# A minibinder against an archaeal RNase III domain-containing protein

The target is an RNase III domain-containing protein from Archaea; the chain used may be only one domain of it.

Target sequence: MVEIGGYPFNKPELLKQALTTRDYSKQAKDKGEDNVHHQLPMRTLGDKVLSTLLAEHFYRPDISQKELKDLMVPIERRSGLCILAKYLDFTERMFTSDDEKENDKHKGDRVQAETSEAIIAAVLLDSDYYTCSDVVLGWLRKTGQLPRKPILPQNQITPR

Starting binder, the first template: VNLSEEDRKIVRKFLRDRGALLKRLIKEAKTEEEREAVMNLAFIIFSAYFELLGDNEEASKVLGEVMQEFFRFAKSQ

Every structure and every binding outcome below was computed from predicted interfaces, and none has been measured.

## The first helix and the middle of the second

The first variant carried three changes in the binder: V to A at position 1, E to R at position 6 and R to F at position 18. In the template, V1 lay against the target's P41, E6 only grazed K11, and R18, on helix 1, rested on T52 and Y129. The triple variant was predicted to bind the target far less avidly than the template, which stayed in place. No dependable pose came back, so there are no new contacts to read. One plausible factor is the charge reversal at position 6, which put an arginine near the target's K11, but the three changes cannot be separated.

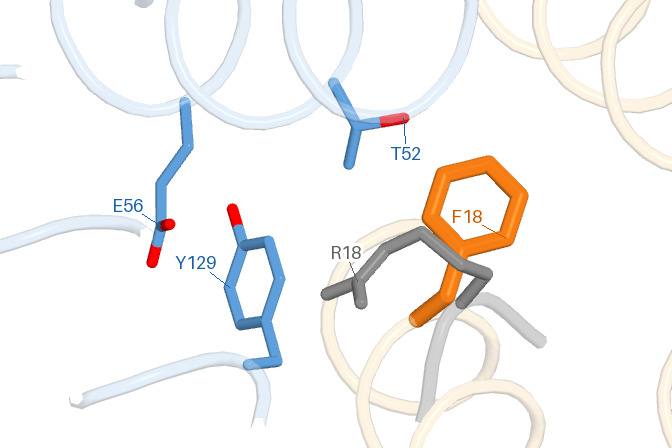
The change from R to F at position 18 near target residues T52, E56 and Y129, with the old side chain gray, the new one orange and the target's residues blue. Here and below, any dashes link polar atoms that lie close in one sampled model; some don't hold up in repeat predictions, and the text doesn't count them.

The next variant made one change, I to A at position 44, in the middle of helix 2. In this template I44 had no lasting contact with the target. Predicted affinity nonetheless went down, and by a wide margin, so the template was kept. The model could not place the variant reliably. The contacts do not explain the drop; the loss of greasy bulk from helix 2 may have mattered.

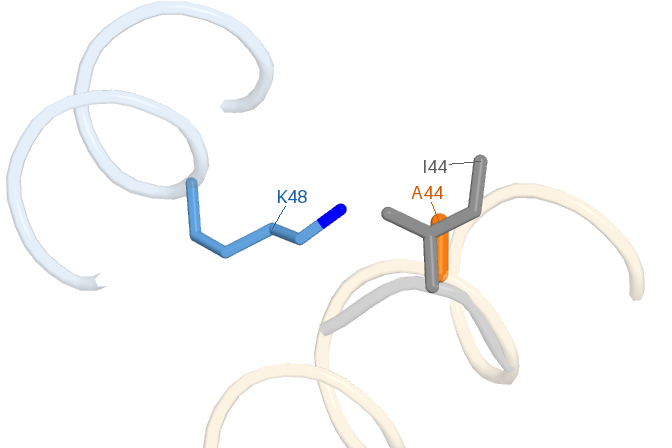
The change from I to A at position 44, with the variant laid onto the earlier design's pose and target residue K48 drawn.

Three changes on helix 1 followed: I to N at position 10, V to Y at position 11 and E to L at position 28. I10 had sat on the target's L124 and L125, V11 had brushed L125, and E28 had touched nothing steadily. Together they were expected to lower affinity for the target, plainly though not drastically, and the template stood. The predicted placement was again unreliable. Asparagine is a poor match for two leucines, which may be part of the reason, though the other two changes could also have contributed.

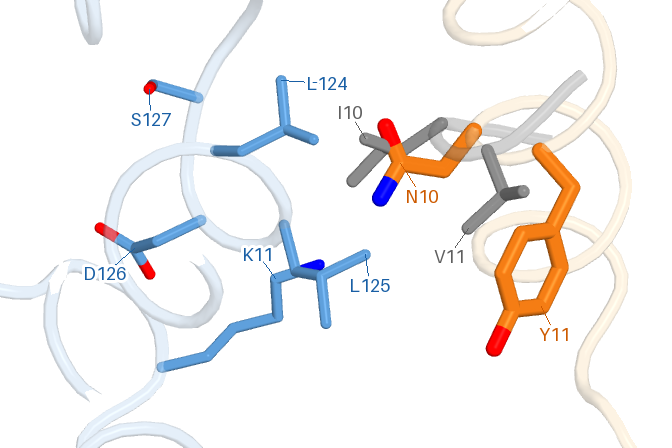
The changes from I to N at position 10 and V to Y at position 11, with the variant laid onto the earlier design's pose near target residues K11, L124, L125, D126 and S127.

## The target's loop from Y59 to I63

Helix 2 of the binder begins beside this loop, and there E34 rested on the target's P61. One variant changed E to Y at position 34. Summed up in a word, the prediction was worse, and by a long way, so E34 remained. No trustworthy pose was available. A large aromatic ring may simply have been too bulky for this spot.

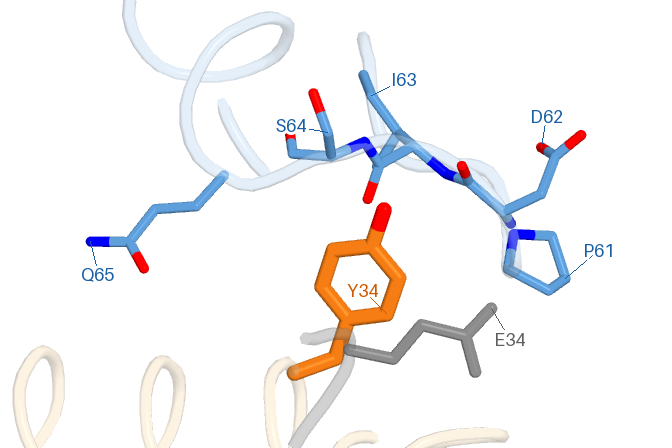
The change from E to Y at position 34, with the variant laid onto the earlier design's pose near target residues P61, D62, I63, S64 and Q65.

The same residue was then changed from E to I, again starting from a glutamate that lay against P61. With that change, the binder was predicted to bind the target much less strongly, and the template was unchanged. The pose was once more too uncertain to interpret. Isoleucine is smaller than tyrosine, so size alone is not a full account; what the two share is a largely nonpolar character in place of a strongly polar side chain.

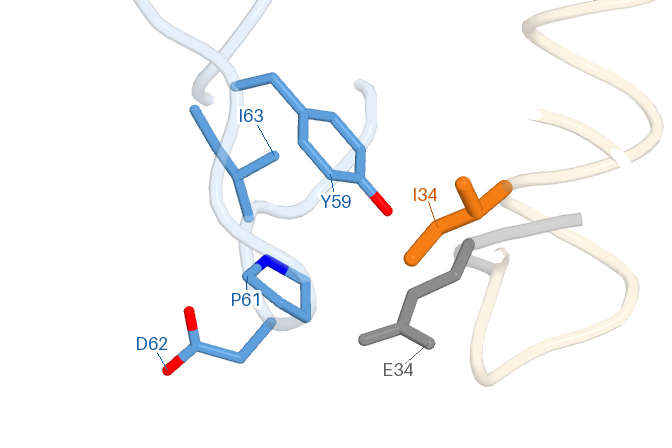
The change from E to I at position 34, with the variant laid onto the earlier design's pose near target residues Y59, P61, D62 and I63.

Across the interface on helix 1, L25 of the binder packed against Y59 of the target. A variant changed L to A at position 25. It was predicted to bind far less avidly than the template, which was retained. The model offered no firm position for the variant. Alanine has much less nonpolar surface to offer a tyrosine, which probably accounts for at least some of the loss.

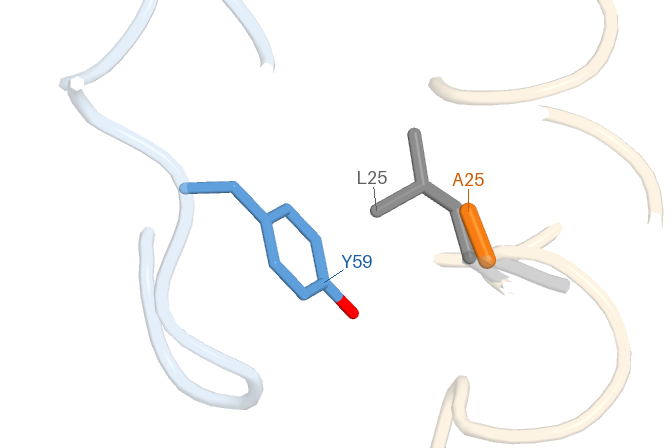
The change from L to A at position 25, with the variant laid onto the earlier design's pose and target residue Y59 drawn.

## Helix 1 beside L124, L125 and Y129

The next variant swapped nonpolar residues for other nonpolar residues: I to V at position 10, F to L at position 14 and I to L at position 45. In the template these touched, in turn, the target's L124 and L125, its Y129, and its T52. Predicted affinity came out sharply down, and the template was not replaced. With no reliable pose and three changes at once, the cause cannot be assigned. The result does suggest that the shape of these side chains matters as well as their greasiness.

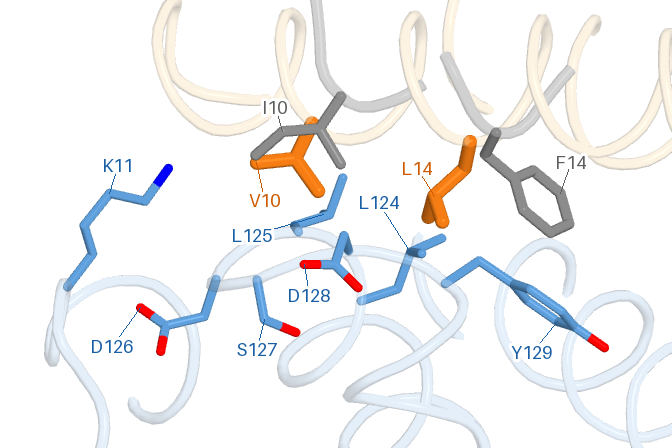
The changes from I to V at position 10 and F to L at position 14, with the variant laid onto the earlier design's pose near target residues K11, L124, L125, D126, S127, D128 and Y129.

R18, which lay on the target's T52 and Y129, was then changed on its own, from R to K. This was expected to lower affinity for the target by a large amount, so the arginine stayed. The variant's placement was not dependable. Because lysine keeps the positive charge, charge alone cannot be what the site needs; arginine's broad, flat end group, well suited to lying on an aromatic ring, is a likely difference.

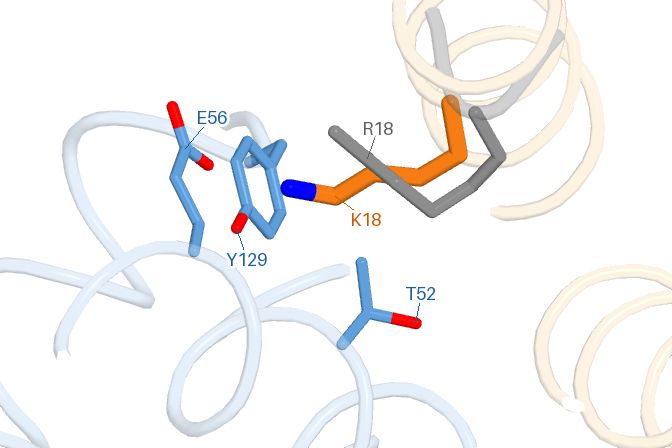
The change from R to K at position 18, with the variant laid onto the earlier design's pose near target residues T52, E56 and Y129.

Near the start of helix 1, D7 rested on the target's L125. A variant changed D to Q at position 7. In a word, the prediction was better, by a clear margin, and this variant became the new template. Q7 kept the contact with L125, while V1 of the binder now reached T44 and E51 reached K48. Glutamine is longer than aspartate and uncharged, which probably suits a leucine neighbor better.

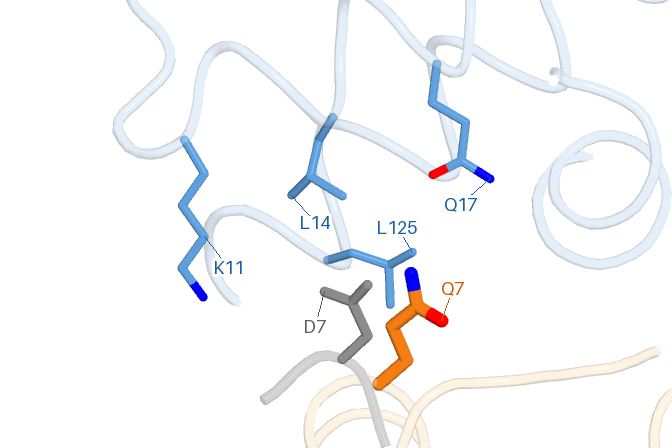
The change from D to Q at position 7 near target residues K11, L14, Q17 and L125.

Position 7 was changed again, this time from Q to F, with Q7 still lying against L125. With phenylalanine there, the binder was predicted to bind the target far less strongly, and the Q7 template was kept. The pose was too uncertain to show new contacts. Since Q7 already sat beside a leucine, a greasier residue might have seemed natural, but the bulky ring probably did not fit.

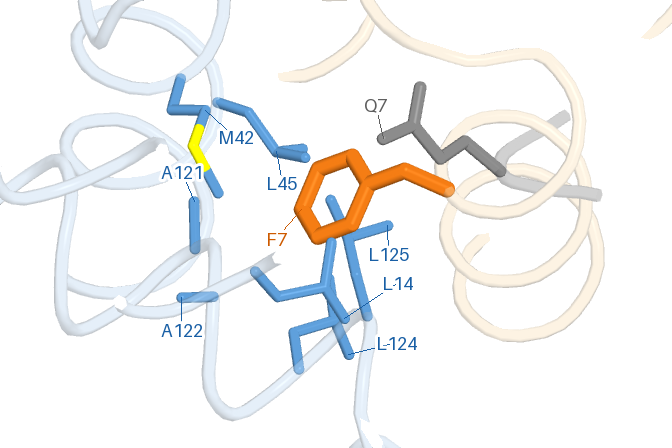
The change from Q to F at position 7, with the variant laid onto the earlier design's pose near target residues L14, M42, L45, A121, A122, L124 and L125.

## A37 at the loop, F14 at Y129

A37, on helix 2, nestled against Y59, D62 and I63 of the target. A variant changed A to V at position 37. It was predicted to bind far less avidly than the template, which held. No reliable pose was returned. Valine adds only a little bulk, so the likeliest reading is that the helix sits too close to the loop here to allow it.

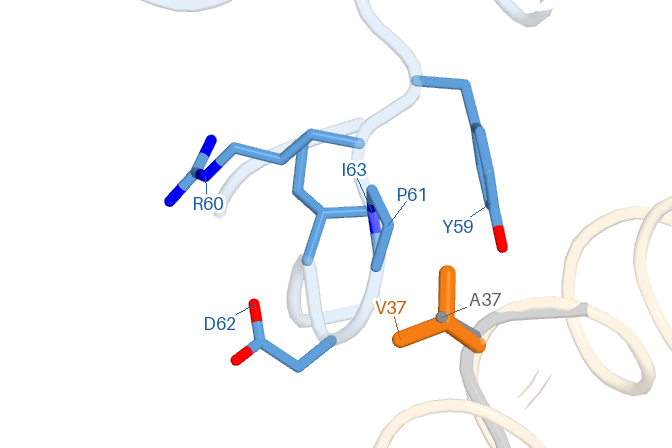
The change from A to V at position 37, with the variant laid onto the earlier design's pose near target residues Y59, R60, P61, D62 and I63.

The next variant changed F to V at position 14 on helix 1, where the phenylalanine touched the target's T52 and Y129. Predicted affinity rose by a wide margin, and V14 was carried forward in a new template. V14 still lay against Y129 but no longer met T52, and the salt bridge between the binder's E6 and the target's K11 disappeared. The contact list shrank, so it does not explain the gain; a smaller side chain may have relieved crowding.

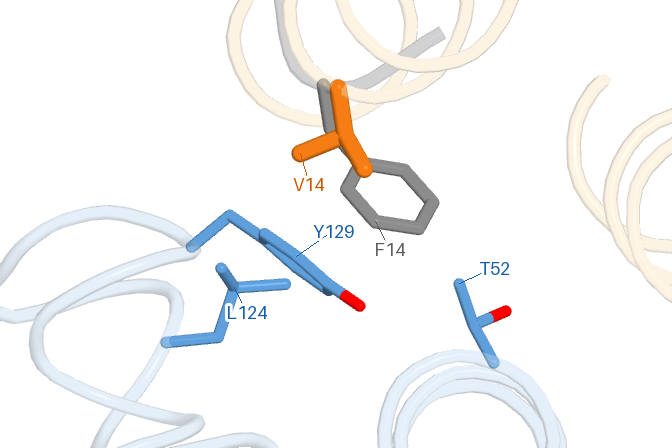
The change from F to V at position 14 near target residues T52, L124 and Y129.

## Helix 2 along K48, and the corner at K11

Three changes on helix 2 came next: E to H at position 33, E to D at position 51 and L to A at position 52. E33 had lain against the target's D62, E51 had formed a salt bridge with K48, and L52 had packed on T44, L45 and K48. The trio was expected to lower affinity for the target heavily, and the template stayed. H33 gained a side-chain hydrogen bond to the backbone of D62, but D51 hardly reached K48, A52 kept only K48, and the whole pose shifted, costing contacts from E34, A37 and I44. The shorter side chains at 51 and 52 probably weakened the hold here, though their shares cannot be split.

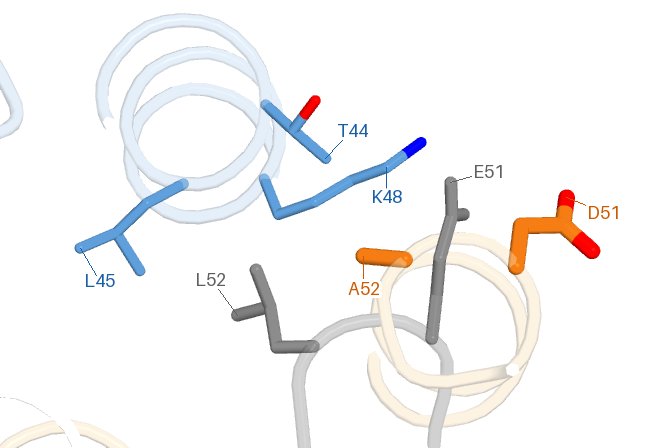
The changes from L to A at position 52 and E to D at position 51 near target residues T44, L45 and K48.

Another triple variant combined E to K at position 33, A to D at position 37 and I to M at position 44. The template's E33 lay on D62, its A37 on Y59, D62 and I63, and its I44 on S51, A55, L68 and M72. In a word, this was predicted to be worse, again by far, and nothing was carried forward. K33 lost its steady contact, D37 kept only Y59, and M44 kept only L68 and M72. L3 and I45 of the binder picked up new contacts that evidently did not compensate. An aspartate at 37 would sit near the target's own D62, a probable source of repulsion.

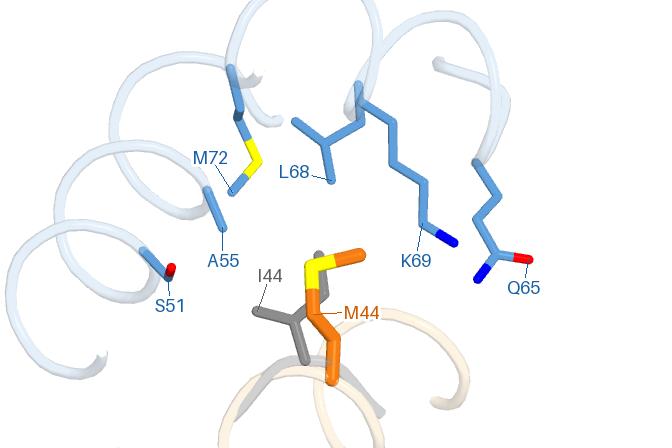
The change from I to M at position 44 near target residues S51, A55, Q65, L68, K69 and M72.

A further triple variant changed E to Q at position 34, A to N at position 48 and Y to F at position 49. E34 had rested on P61 and D62, A48 on K48, and Y49 on T52, with a hydrogen bond to it. With these changes, the binder was predicted to bind the target far more strongly, and all three entered the new template. Q34 kept both contacts. N48 formed side-chain hydrogen bonds with the backbone of K48 and with S51 and T52, while F49 only skimmed T52. Elsewhere I45 reached E56, but E33 and A37 each lost a contact and E51 lost its salt bridge with K48. The new polar links at 48 are the likeliest help, but this variant alone could not show which change mattered.

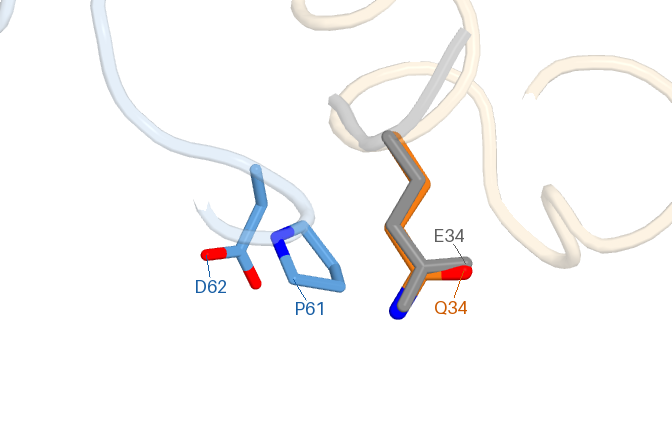
The change from E to Q at position 34 near target residues P61 and D62.

Position 48 was then tested alone, N to M, against a template in which N48 held those hydrogen bonds. The methionine variant was predicted to bind less avidly than the template, a plain loss, and N48 was kept. M48 still lay on K48 and S51, but the hydrogen bonds were gone, as was the contact between I44 and A55. Methionine cannot replace asparagine's polar bonding, which probably explains the loss.

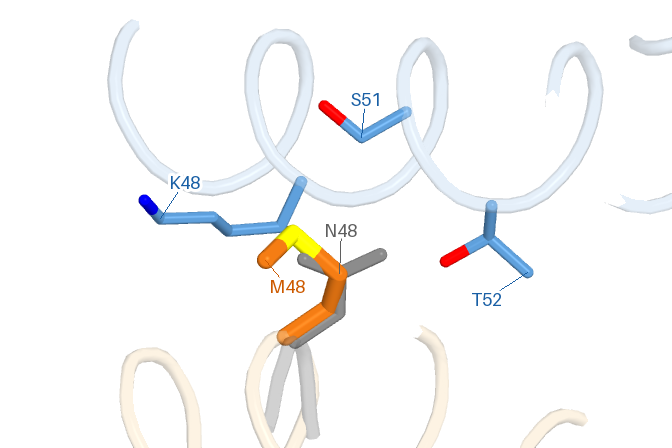
The change from N to M at position 48 near target residues K48, S51 and T52.

Back on helix 1, a variant changed E to D at position 6, where the glutamate no longer had any steady contact with the target. Predicted affinity stayed about level, and the template was left as it was. D6 made no steady contact either, so a swap between two acids had little to disturb.

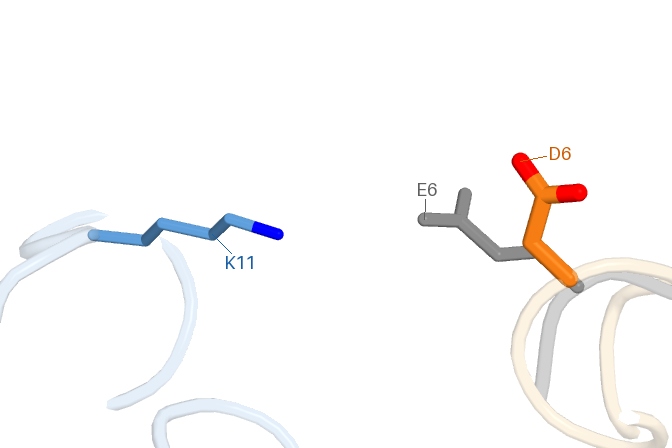
The change from E to D at position 6 near target residue K11.

On helix 2, E51 still rested on the target's K48 when a variant changed E to V at position 51. This was expected to lower affinity for the target by a large amount, and E51 was retained. V51 had no steady contact, the pose shifted, and I44 and I45 lost their contacts with M72 and E56. Valine is shorter and has no charge to offer a lysine, a likely reason for the loss.

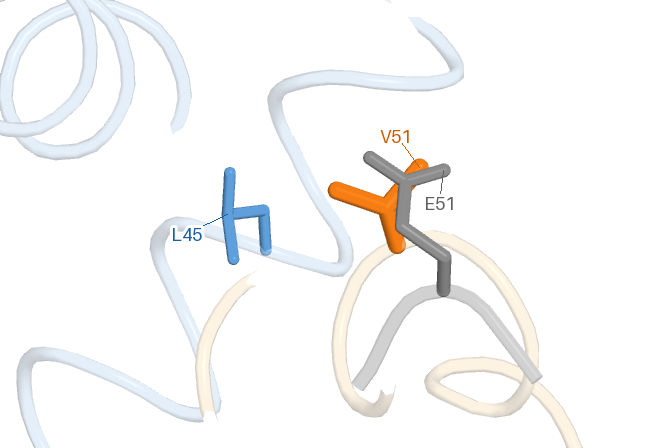
The change from E to V at position 51, with the old binder laid onto the new pose and target residue L45 drawn.

The best design overall was therefore the one carrying Q7, V14, Q34, N48 and F49, predicted to bind far more strongly than the starting binder.

Final binder: VNLSEEQRKIVRKVLRDRGALLKRLIKEAKTEEQREAVMNLAFIIFSNFFELLGDNEEASKVLGEVMQEFFRFAKSQ

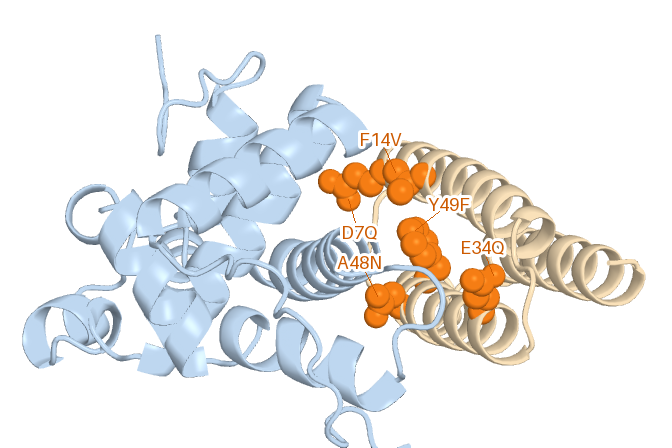
The whole final complex, with the target in pale blue, the binder in pale orange and the side chains that differ from the start as orange spheres.

## What this target wants from a binder

The predictions favor two helices with a nonpolar core and well-placed polar residues around it. On helix 1, position 7 favored uncharged, polar glutamine over both aspartate and phenylalanine beside L125. Position 14 favored valine over phenylalanine at Y129; leucine appeared there only in a losing trio, so it remains unsettled. Position 18 favored arginine, which in the final model rests on Y129 and pairs with E56, and lysine was no substitute. Position 25 favored leucine against Y59.

On helix 2, position 34 favored a polar side chain by P61 and D62: tyrosine and isoleucine each fared badly alone, while glutamine did well in company. Position 37 favored alanine, since valine alone cost a great deal. Position 44 favored isoleucine, which in the final model meets A55, L68 and M72; alanine alone failed, and methionine failed alongside other changes. Position 48 favored asparagine over methionine, in keeping with its hydrogen bonds around K48. Position 51 favored glutamate near K48, with valine clearly poorer and aspartate doubtful.

The predictions advise against adding bulk at positions 7 and 37, trimming the nonpolar residues at 25 and 44, and giving up the polar side chains at 18, 48 and 51. Position 6 tolerated either acid. The cases for I10 and L52 are weaker, because changes there were only ever tried together with others.